The surface that this nanobody covers has two neighbouring parts: an exposed β-strand, whose backbone is free to form hydrogen bonds, and a patch of loops and short helices bearing mostly nonpolar side chains. It belongs to a MaoC family dehydratase N-terminal domain-containing protein from Burkholderiales, and the sequence used may be just one domain of that protein.

Target sequence: MIDRKHIGYAPPATVWTLEKGRIAFFAKVIGLTDPIHTDEAAAKAAGYRGVVAPPTFIFGAESDAGVSMKMIQDFGIDLGKVLHGEQRFEFHAPACAGDTLRIETRVTDIYEKKGGLLEFVVREAKVTNQLGEHVADMRGVIVVRHG

Starting nanobody (VHH): EVQLQASGGGLVQAGGSLRLSCAASGRTFSKYGMAWFRQAPGKEREFVTAISSSGEIVSYTDSVKGRFTISRDNAKNTVYLEMNSLKPEDTAVYYCATNEGEYPVYRRKPSEYDYWGQGTQVTVSS

This is the structural model for those sequences.
């Protein structure tokens, strides 16, 4: 059983700079059709600073920081029991190539269902950029299945 | 070819609630996102909210945050707009739109959208 004392757990913020080539490649691989994700001229004509990162690109970088693994280890969670639950994102400003994002993540809730067979860890993240703009809010649920 | 039909408008008192629907034609609905725009008398069409094709990613204009909720039901080819705590300033014709992209959440200009539904009138009395 995950200790509720971990509500409020907040690892160091993740900071990284978005690269044009990686954004465009990712967008092509997942088959995005909107040219703002792959064509710099199209993105600039639409008023953006550069190619626009798809929201899923931003989430992938947060996972690569190893922050989720440290949390799983510190909470004593068996990685073999971890499932992904619901994810929701709210965007307020675009994230474009050349931007430096700061991602602050915090555990906001821990609860159980089905008599403790399912435990839930709720994570919320706030994304800001180099201009101090609020880019996005992310909420994700990690599910731990026992049994 | 995408055909959209917005419905659910009406007259409601300030503080009240209303649910709009946007039904889409065809079998490609699950592949694209959708946006809601509104146009008050004498004003230009303005962005209200958008939802990604998966339903996981949303965006709202500042004046509706916390009061409006966008959602979608891909089995029914429908996007919904739940409007709560309505204000007289929300009075407008509401339109749904798509450009067939997966992530319309950043596309806030009417000129960026290729397919539009017929509008549905929302009137909020004081």
């Amino acid at each position: 059983m995950i200790d509720r004392k971990h509500i409020g757990y907040a690892p160091p913020a993740t900071v990284w700079t978005l690269e044009k080539g990686r954004i465009a490649f990712f967008a092509k691989v997942i088959g995005l059709t909107d040219p703002i994700h792959t064509d710099e001229a199209a993105a600039k004509a639409a008023g953006y600073r550069g190619v626009v990162a798809p929201p899923t690109f931003i989430f992938g970088a947060e996972s690569d920081a190893g922050v989720s693994m440290k949390m799983i280890q510190d909470f004593g969670i068996d990685l073999g029991k971890v499932l992904h639950g619901e994810q929701r994102f709210e965007f307020h400003a675009p994230a474009c190539a050349g931007d430096t994002l700061r991602i602050e993540t915090r555990v906001t809730d821990i609860y159980e269902k089905k008599g403790g067979l399912l435990e839930f860890v709720v994570r919320e993240a706030k994304v800001t950029n180099q201009l101090g703009e609020h880019v996005a809010d992310m909420r994700g649920v990690i599910v731990v299945r026992h049994g | 070819e995408v055909q959209l039909q917005a419905s659910g408008g009406g007259l409601v008192q300030a503080g009240g609630s209303l649910r709009l629907s946007c039904a889409a034609s065809g079998r490609t609905f699950s592949k694209y996102g959708m946006a809601w725009f509104r146009q008050a008398p004498g004003k230009e069409r303005e962005f209200v909210t958008a939802i990604s094709s998966s339903g996981e990613i949303v965006s709202y204009t500042d004046s509706v945050k916390g009061r409006f909720t966008i959602s979608r039901d891909n089995a029914k080819n429908t996007v919904y707009l739940e409007m709560n705590s309505l204000k007289p300033e929300d009075t407008a014709v509401y339109y749904c739109a798509t450009n067939e992209g997966e992530y319309p959440v950043y596309r806030r200009k009417p000129s960026e959208y290729d397919y539009w539904g017929q509008g549905t009138q929302v009137t909020v009395s004081s």

Residues are numbered sequentially along each chain, not by an antibody scheme. All structures here are models, and every verdict on binding is a prediction drawn from the modelled interface, not a measurement.

At the start, the binder's CDR2 runs along the target strand, with E56, V58 and S59 hydrogen bonded to the backbone at target F89 and F91. Binder framework residues Y60 and K65 meet target E90 and H92, while CDR3 covers the adjoining patch. Each design is built from, and compared with, the best so far, called the reference.

## Design 1: positions 106 and 112

With Y106A and E112F, both in CDR3, predicted affinity is lower. Binder Y106 lies against target V52, F91 and P94, and its backbone hydrogen bonds to target Y48, whereas E112 only grazes target A46. The variant cannot be placed with confidence. Losing the ring is the likelier cause, though the swaps are not separated, and neither is kept.

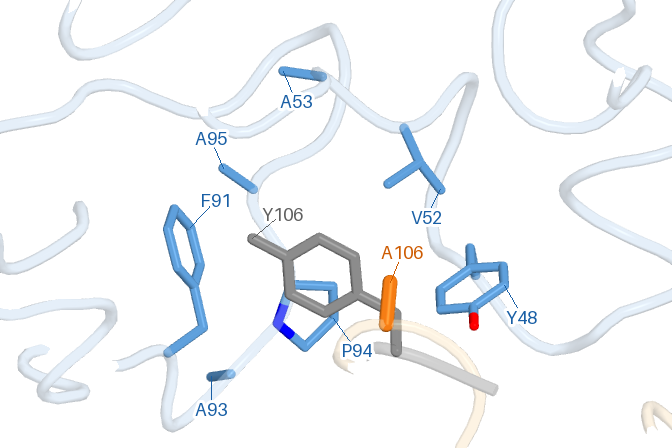
Y106A near target Y48, V52, F91 and P94, with the old side chain gray, the new one orange and target residues blue. Each close-up shows one of several predicted models, with close polar atoms joined by dashes; the discussion ignores those that don't recur across predictions.

## Design 2: position 106

Y106N alone also ranks worse and is discarded. No reliable pose emerges. Asparagine could in principle keep the backbone bond to target Y48, but its small, polar amide is a poor substitute for a ring against target V52, F91 and P94. This suggests that the site needs nonpolar surface.

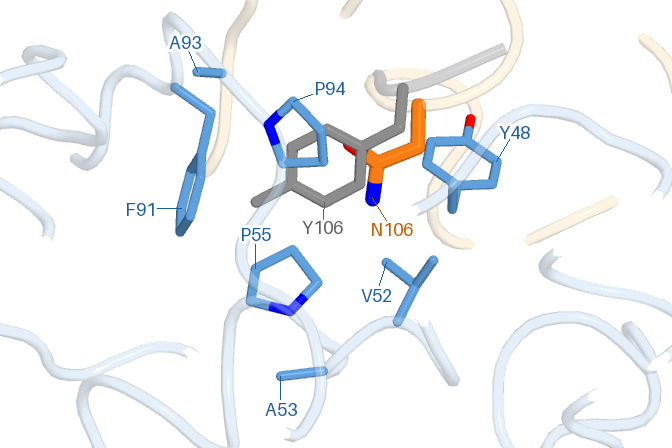
Y106N among target Y48, V52, F91 and P94.

## Design 3: position 57

The CDR2 swap I57W is predicted to be harmless, ranking about level with the reference, which stays. Tryptophan keeps isoleucine's contacts with target P55, F89 and F91 and reaches target T56 and F59 too. Meanwhile binder S59 trades its hydrogen bond to the target F91 backbone for simple contact. There is evidently room for a large ring, but no net reward.

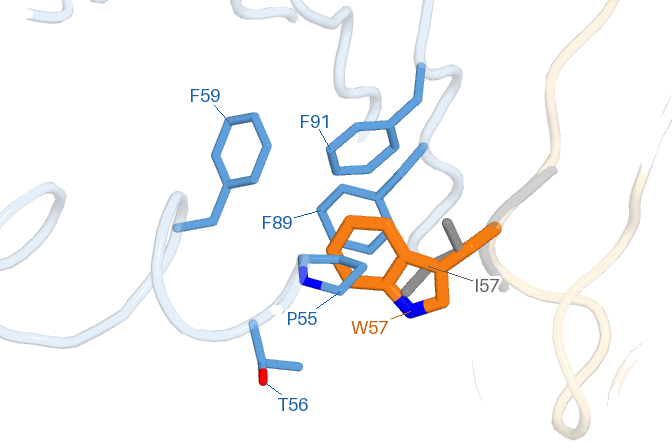
I57W beside target P55, T56, F59, F89 and F91.

## Design 4: positions 56 and 106

When E56T in CDR2 joins Y106F in CDR3, the modelled interface improves, and this design becomes the reference. Binder T56 makes the same backbone bond to target F89 as the glutamate. F106 retains target Y48, V52 and F91, gives up P94 and gains H37 and P55. Without its hydroxyl the ring may settle better into the nonpolar patch, and threonine generally suits a strand, so either swap could contribute.

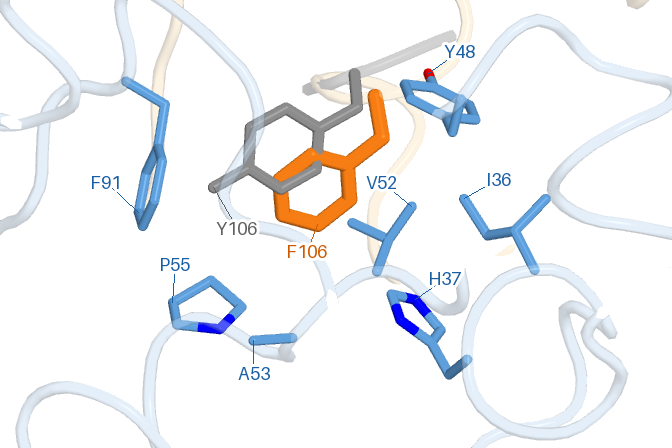
Y106F with target H37, Y48, V52, P55 and F91.

## Design 5: positions 103 and 106

Y103R with F106D ranks far lower, and both CDR3 swaps are dropped. In the reference, binder Y103 rests on target L32 and P55, and F106 on target H37, V52, P55 and F91. The variant has no dependable pose. Placing charges against these largely nonpolar groups probably costs water contacts that the target cannot replace.

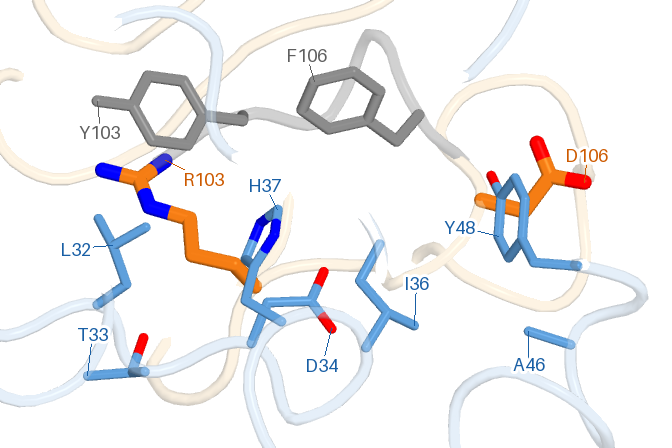
F106D and Y103R, laid onto the reference pose, near target L32, D34, I36, H37 and Y48.

## Design 6: positions 59 and 103

The pair S59N (CDR2) and Y103H (CDR3) is predicted to be very harmful and is not retained. Binder S59 sits against target F91, where asparagine would need more room. Histidine offers target L32 and P55 a smaller, more polar ring than tyrosine does. Either could matter, and the model leaves the binder's position uncertain.

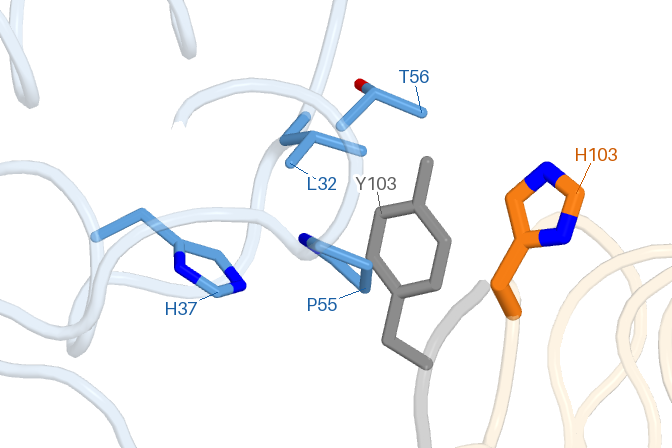
Y103H near target L32, H37, P55 and T56.

## Design 7: positions 56 and 106

After T56G and F106Y, the design ranks worse, so T56 and F106 remain. Its pose is unresolved. Glycine may loosen the CDR2 backbone where it bonds to target F89, while tyrosine returns a hydroxyl to the patch around target V52 and P55. Since tyrosine supported a pose in the starting design, it is unlikely to be the whole explanation.

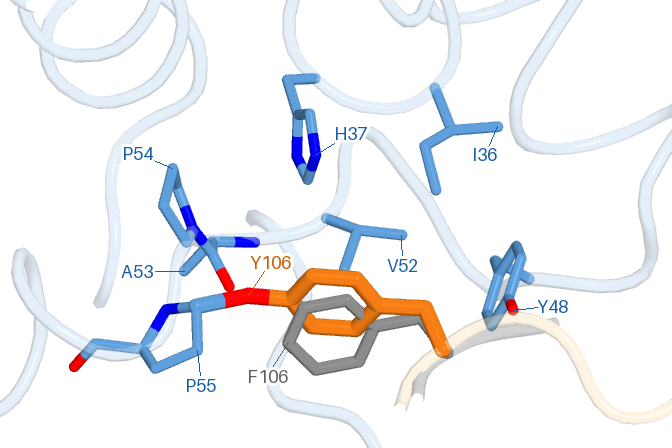
F106Y among target H37, Y48, V52 and P55.

## Design 8: positions 55 and 102

Combining G55Y in CDR2 with E102N in CDR3 makes predicted affinity much lower, and neither swap survives. Binder G55 and E102 only skim target R88 and L32, respectively, so the old contacts do not explain why the variant lacks a credible pose. Glycine may permit a backbone turn that tyrosine resists.

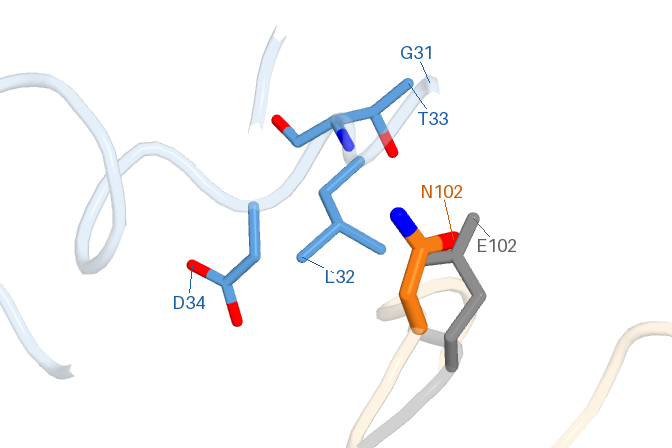
E102N beside target G31, L32, T33 and D34.

## Design 9: position 57

I57V, in CDR2, ranks higher and gives a new reference. Valine touches the same target residues as isoleucine, P55, F89 and F91, and binder V58 gains contact with target R88. Removing a methyl group may let the strands settle together while preserving a branched, nonpolar side chain. Since tryptophan was tolerated, shape seems more relevant than size alone.

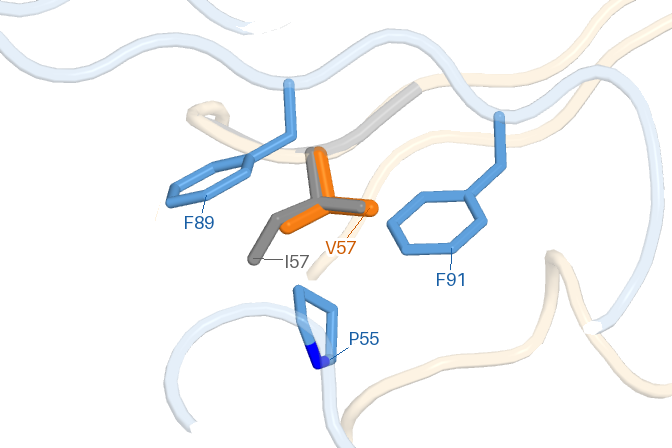
I57V against target P55, F89 and F91.

## Design 10: positions 59 and 103

With S59N and Y103S, the modelled interface deteriorates sharply, and the reference is unchanged. No trustworthy pose is found. Serine in CDR3 is too short to cover target L32 and P55 as binder Y103 does. However, S59N, next to target F91, appears both here and in design 6, so it could account for either result.

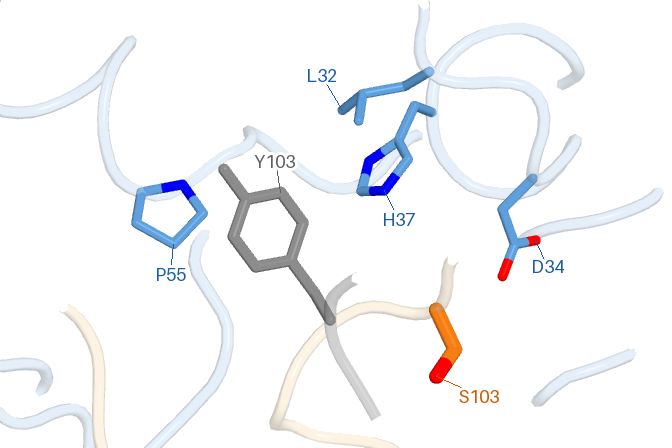
Y103S near target L32, D34, H37 and P55.

## Design 11: positions 57 and 106

V57T together with F106I ranks far worse and is set aside. Threonine resembles valine in shape but would bring a hydroxyl to target P55, F89 and F91. Isoleucine is nonpolar but lacks the flat face that binder F106 spreads between target H37, V52, P55 and F91. Both are plausible reasons for the uncertain pose.

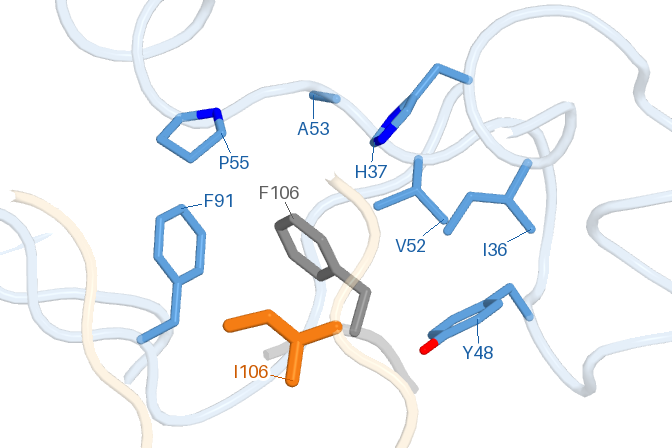
F106I, laid onto the reference pose, among target H37, Y48, V52, P55 and F91.

## Design 12: positions 55 and 108

Predicted affinity is much lower with G55R (CDR2) and R108Q (CDR3), which are both rejected. Binder R55 brushes target R88 as glycine did, Q108 loses arginine's faint contact with target F91, and binder S59 regains its hydrogen bond to that residue's backbone. These modest changes do not explain the drop. Backbone strain or repulsion between binder R55 and target R88 might contribute.

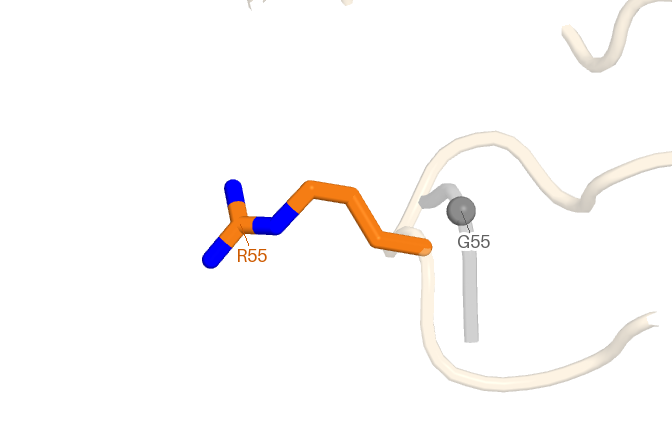
G55R, with no target residue close enough to be drawn.

## Design 13: positions 56 and 107

The swaps T56V (CDR2) and R107K (CDR3) are predicted to be harmful and are not carried forward. Binder V56 keeps the backbone bond to target F89 and adds contact with Q87. Binder R107 forms a salt bridge with target D34, whereas K107 only just reaches D34 and I36. The lost bridge is the more likely cause: lysine has the same charge but lacks arginine's reach and broad hydrogen-bonding head.

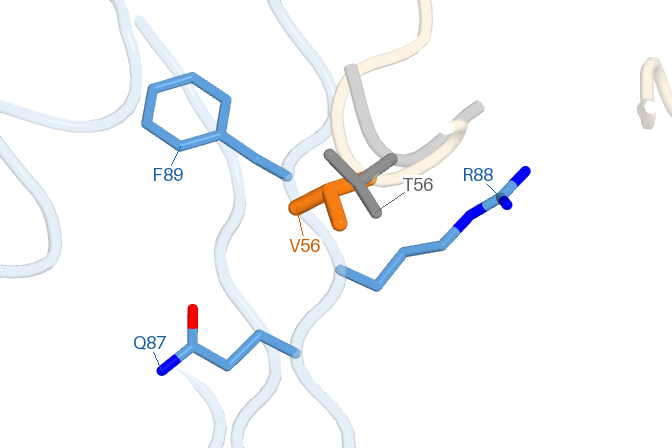
T56V alongside target Q87, R88 and F89.

## Design 14: positions 55 and 57

G55A and V57P, both in CDR2, together rank far lower and are abandoned. The model cannot settle on a pose. Proline restricts the backbone and has no amide hydrogen, so it probably distorts the stretch that pairs with target F89 and F91. Alanine also removes the flexibility of binder G55, near target R88.

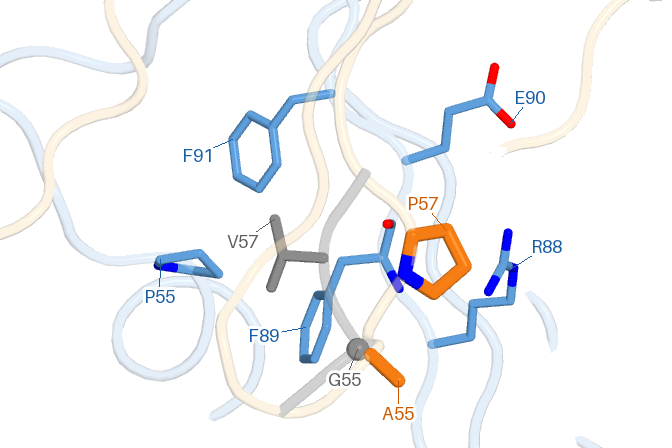
V57P and G55A, laid onto the reference pose, by target P55, R88, F89, E90 and F91.

## Design 15: positions 102 and 106

The modelled interface deteriorates greatly with the CDR3 swaps E102Y and F106D, and the reference stands. Binder E102 lies against target L32, but without a convincing pose the effect of tyrosine there is unknown. As in design 5, aspartate replaces the ring facing target V52, P55 and F91 with a charge, making it the main suspect.

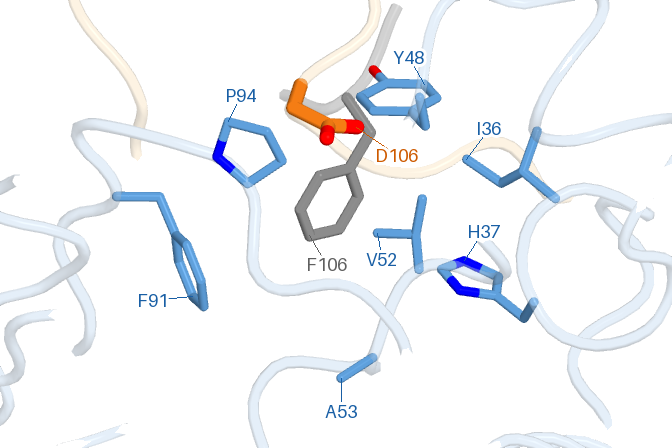
F106D, laid onto the reference pose, near target H37, Y48, V52 and F91.

## Design 16: positions 101 and 114

G101A and D114A, both in CDR3, are predicted to be helpful, and the reference now includes them. Binder G101 has no persistent target contact, but alanine's methyl group rests against target D34 and may also stiffen the loop. Position 114 stays clear of the target before and after, so any effect there is presumably indirect. Their separate contributions are unknown.

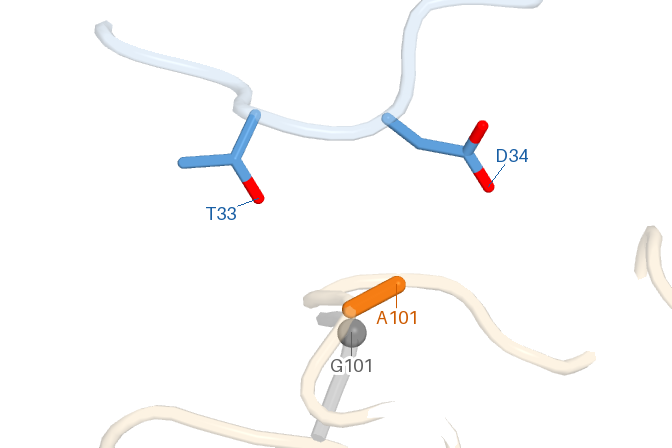
G101A next to target T33 and D34.

## Design 17: positions 102 and 103

With E102D and Y103E in CDR3, the design ranks much worse, and neither is adopted. Binder D102 stays against target L32 and adds a hydrogen bond to the target T33 backbone. E103, however, loses tyrosine's contact with target P55 and scarcely reaches L32. The missing aromatic cover probably outweighs the new bond.

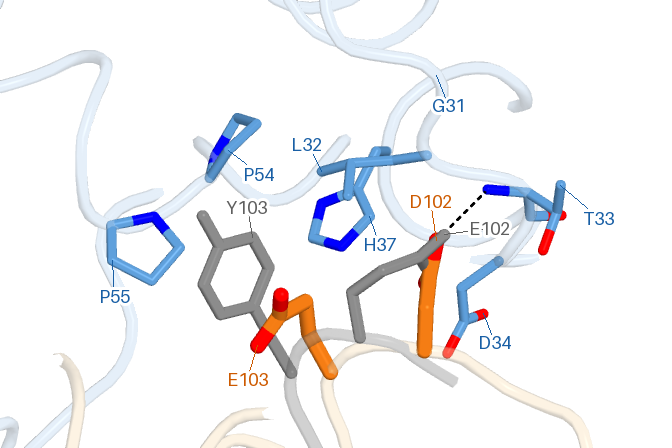
Y103E and E102D near target L32, T33, D34 and P55.

## Design 18: position 57

V57I restores the original CDR2 residue, and predicted affinity is far lower, so valine stays. Isoleucine again meets target P55, F89 and F91, and binder Y103 gains contact with target P54. The direction agrees with design 9, but the contacts do not account for the size of the loss.

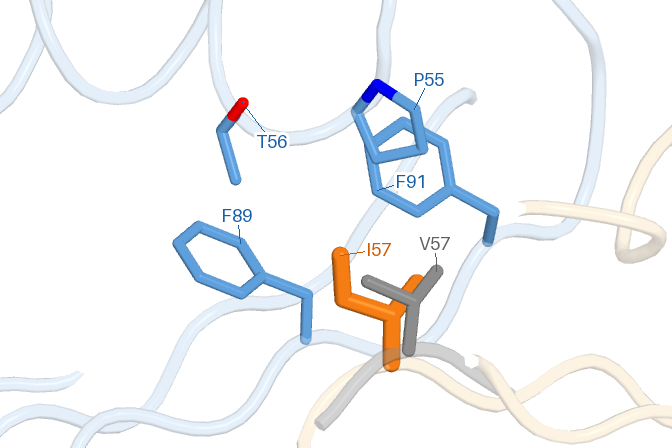
V57I against target P55, T56, F89 and F91.

## What the target favors

The best overall is design 16, which carries E56T, I57V, G101A, Y106F and D114A. It ranks far better than the start, although its predicted interface is only moderately confident.

Final sequence: EVQLQASGGGLVQAGGSLRLSCAASGRTFSKYGMAWFRQAPGKEREFVTAISSSGTVVSYTDSVKGRFTISRDNAKNTVYLEMNSLKPEDTAVYYCATNEAEYPVFRRKPSEYAYWGQGTQVTVSS

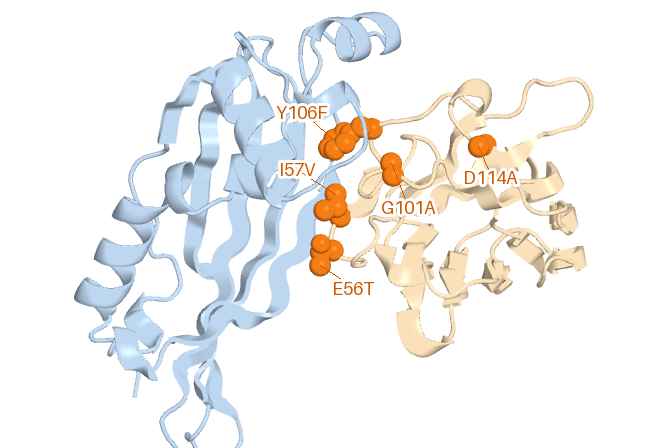
The final complex, with the target pale blue, the binder pale orange and side chains that differ from the start as orange spheres.

The predictions favor a CDR2 that pairs with the target strand, using the backbone of binder positions 56 and 58 to bond to target F89 and F91, supported by S59. Threonine suits binder position 56. At 57, facing target P55, F89 and F91, valine is preferred to isoleucine, the best-isolated gain. Binder Y60 and K65 extend the interface to target E90 and H92, though neither was varied.

In CDR3, the predictions favor aromatic rings on the nonpolar patch: phenylalanine at 106 against target H37, V52, P55 and F91, and tyrosine at 103 over target L32 and P55. Around target D34, they favor arginine at binder position 107 for the salt bridge and alanine at 101 for close contact.

The changes to avoid, according to the models, are small or charged residues at binder positions 103 and 106, proline or threonine at 57, asparagine at 59, lysine at 107 and replacement of G55. Apart from Y106N, these warnings rest on paired swaps, so they are less certain than the preference for valine at 57.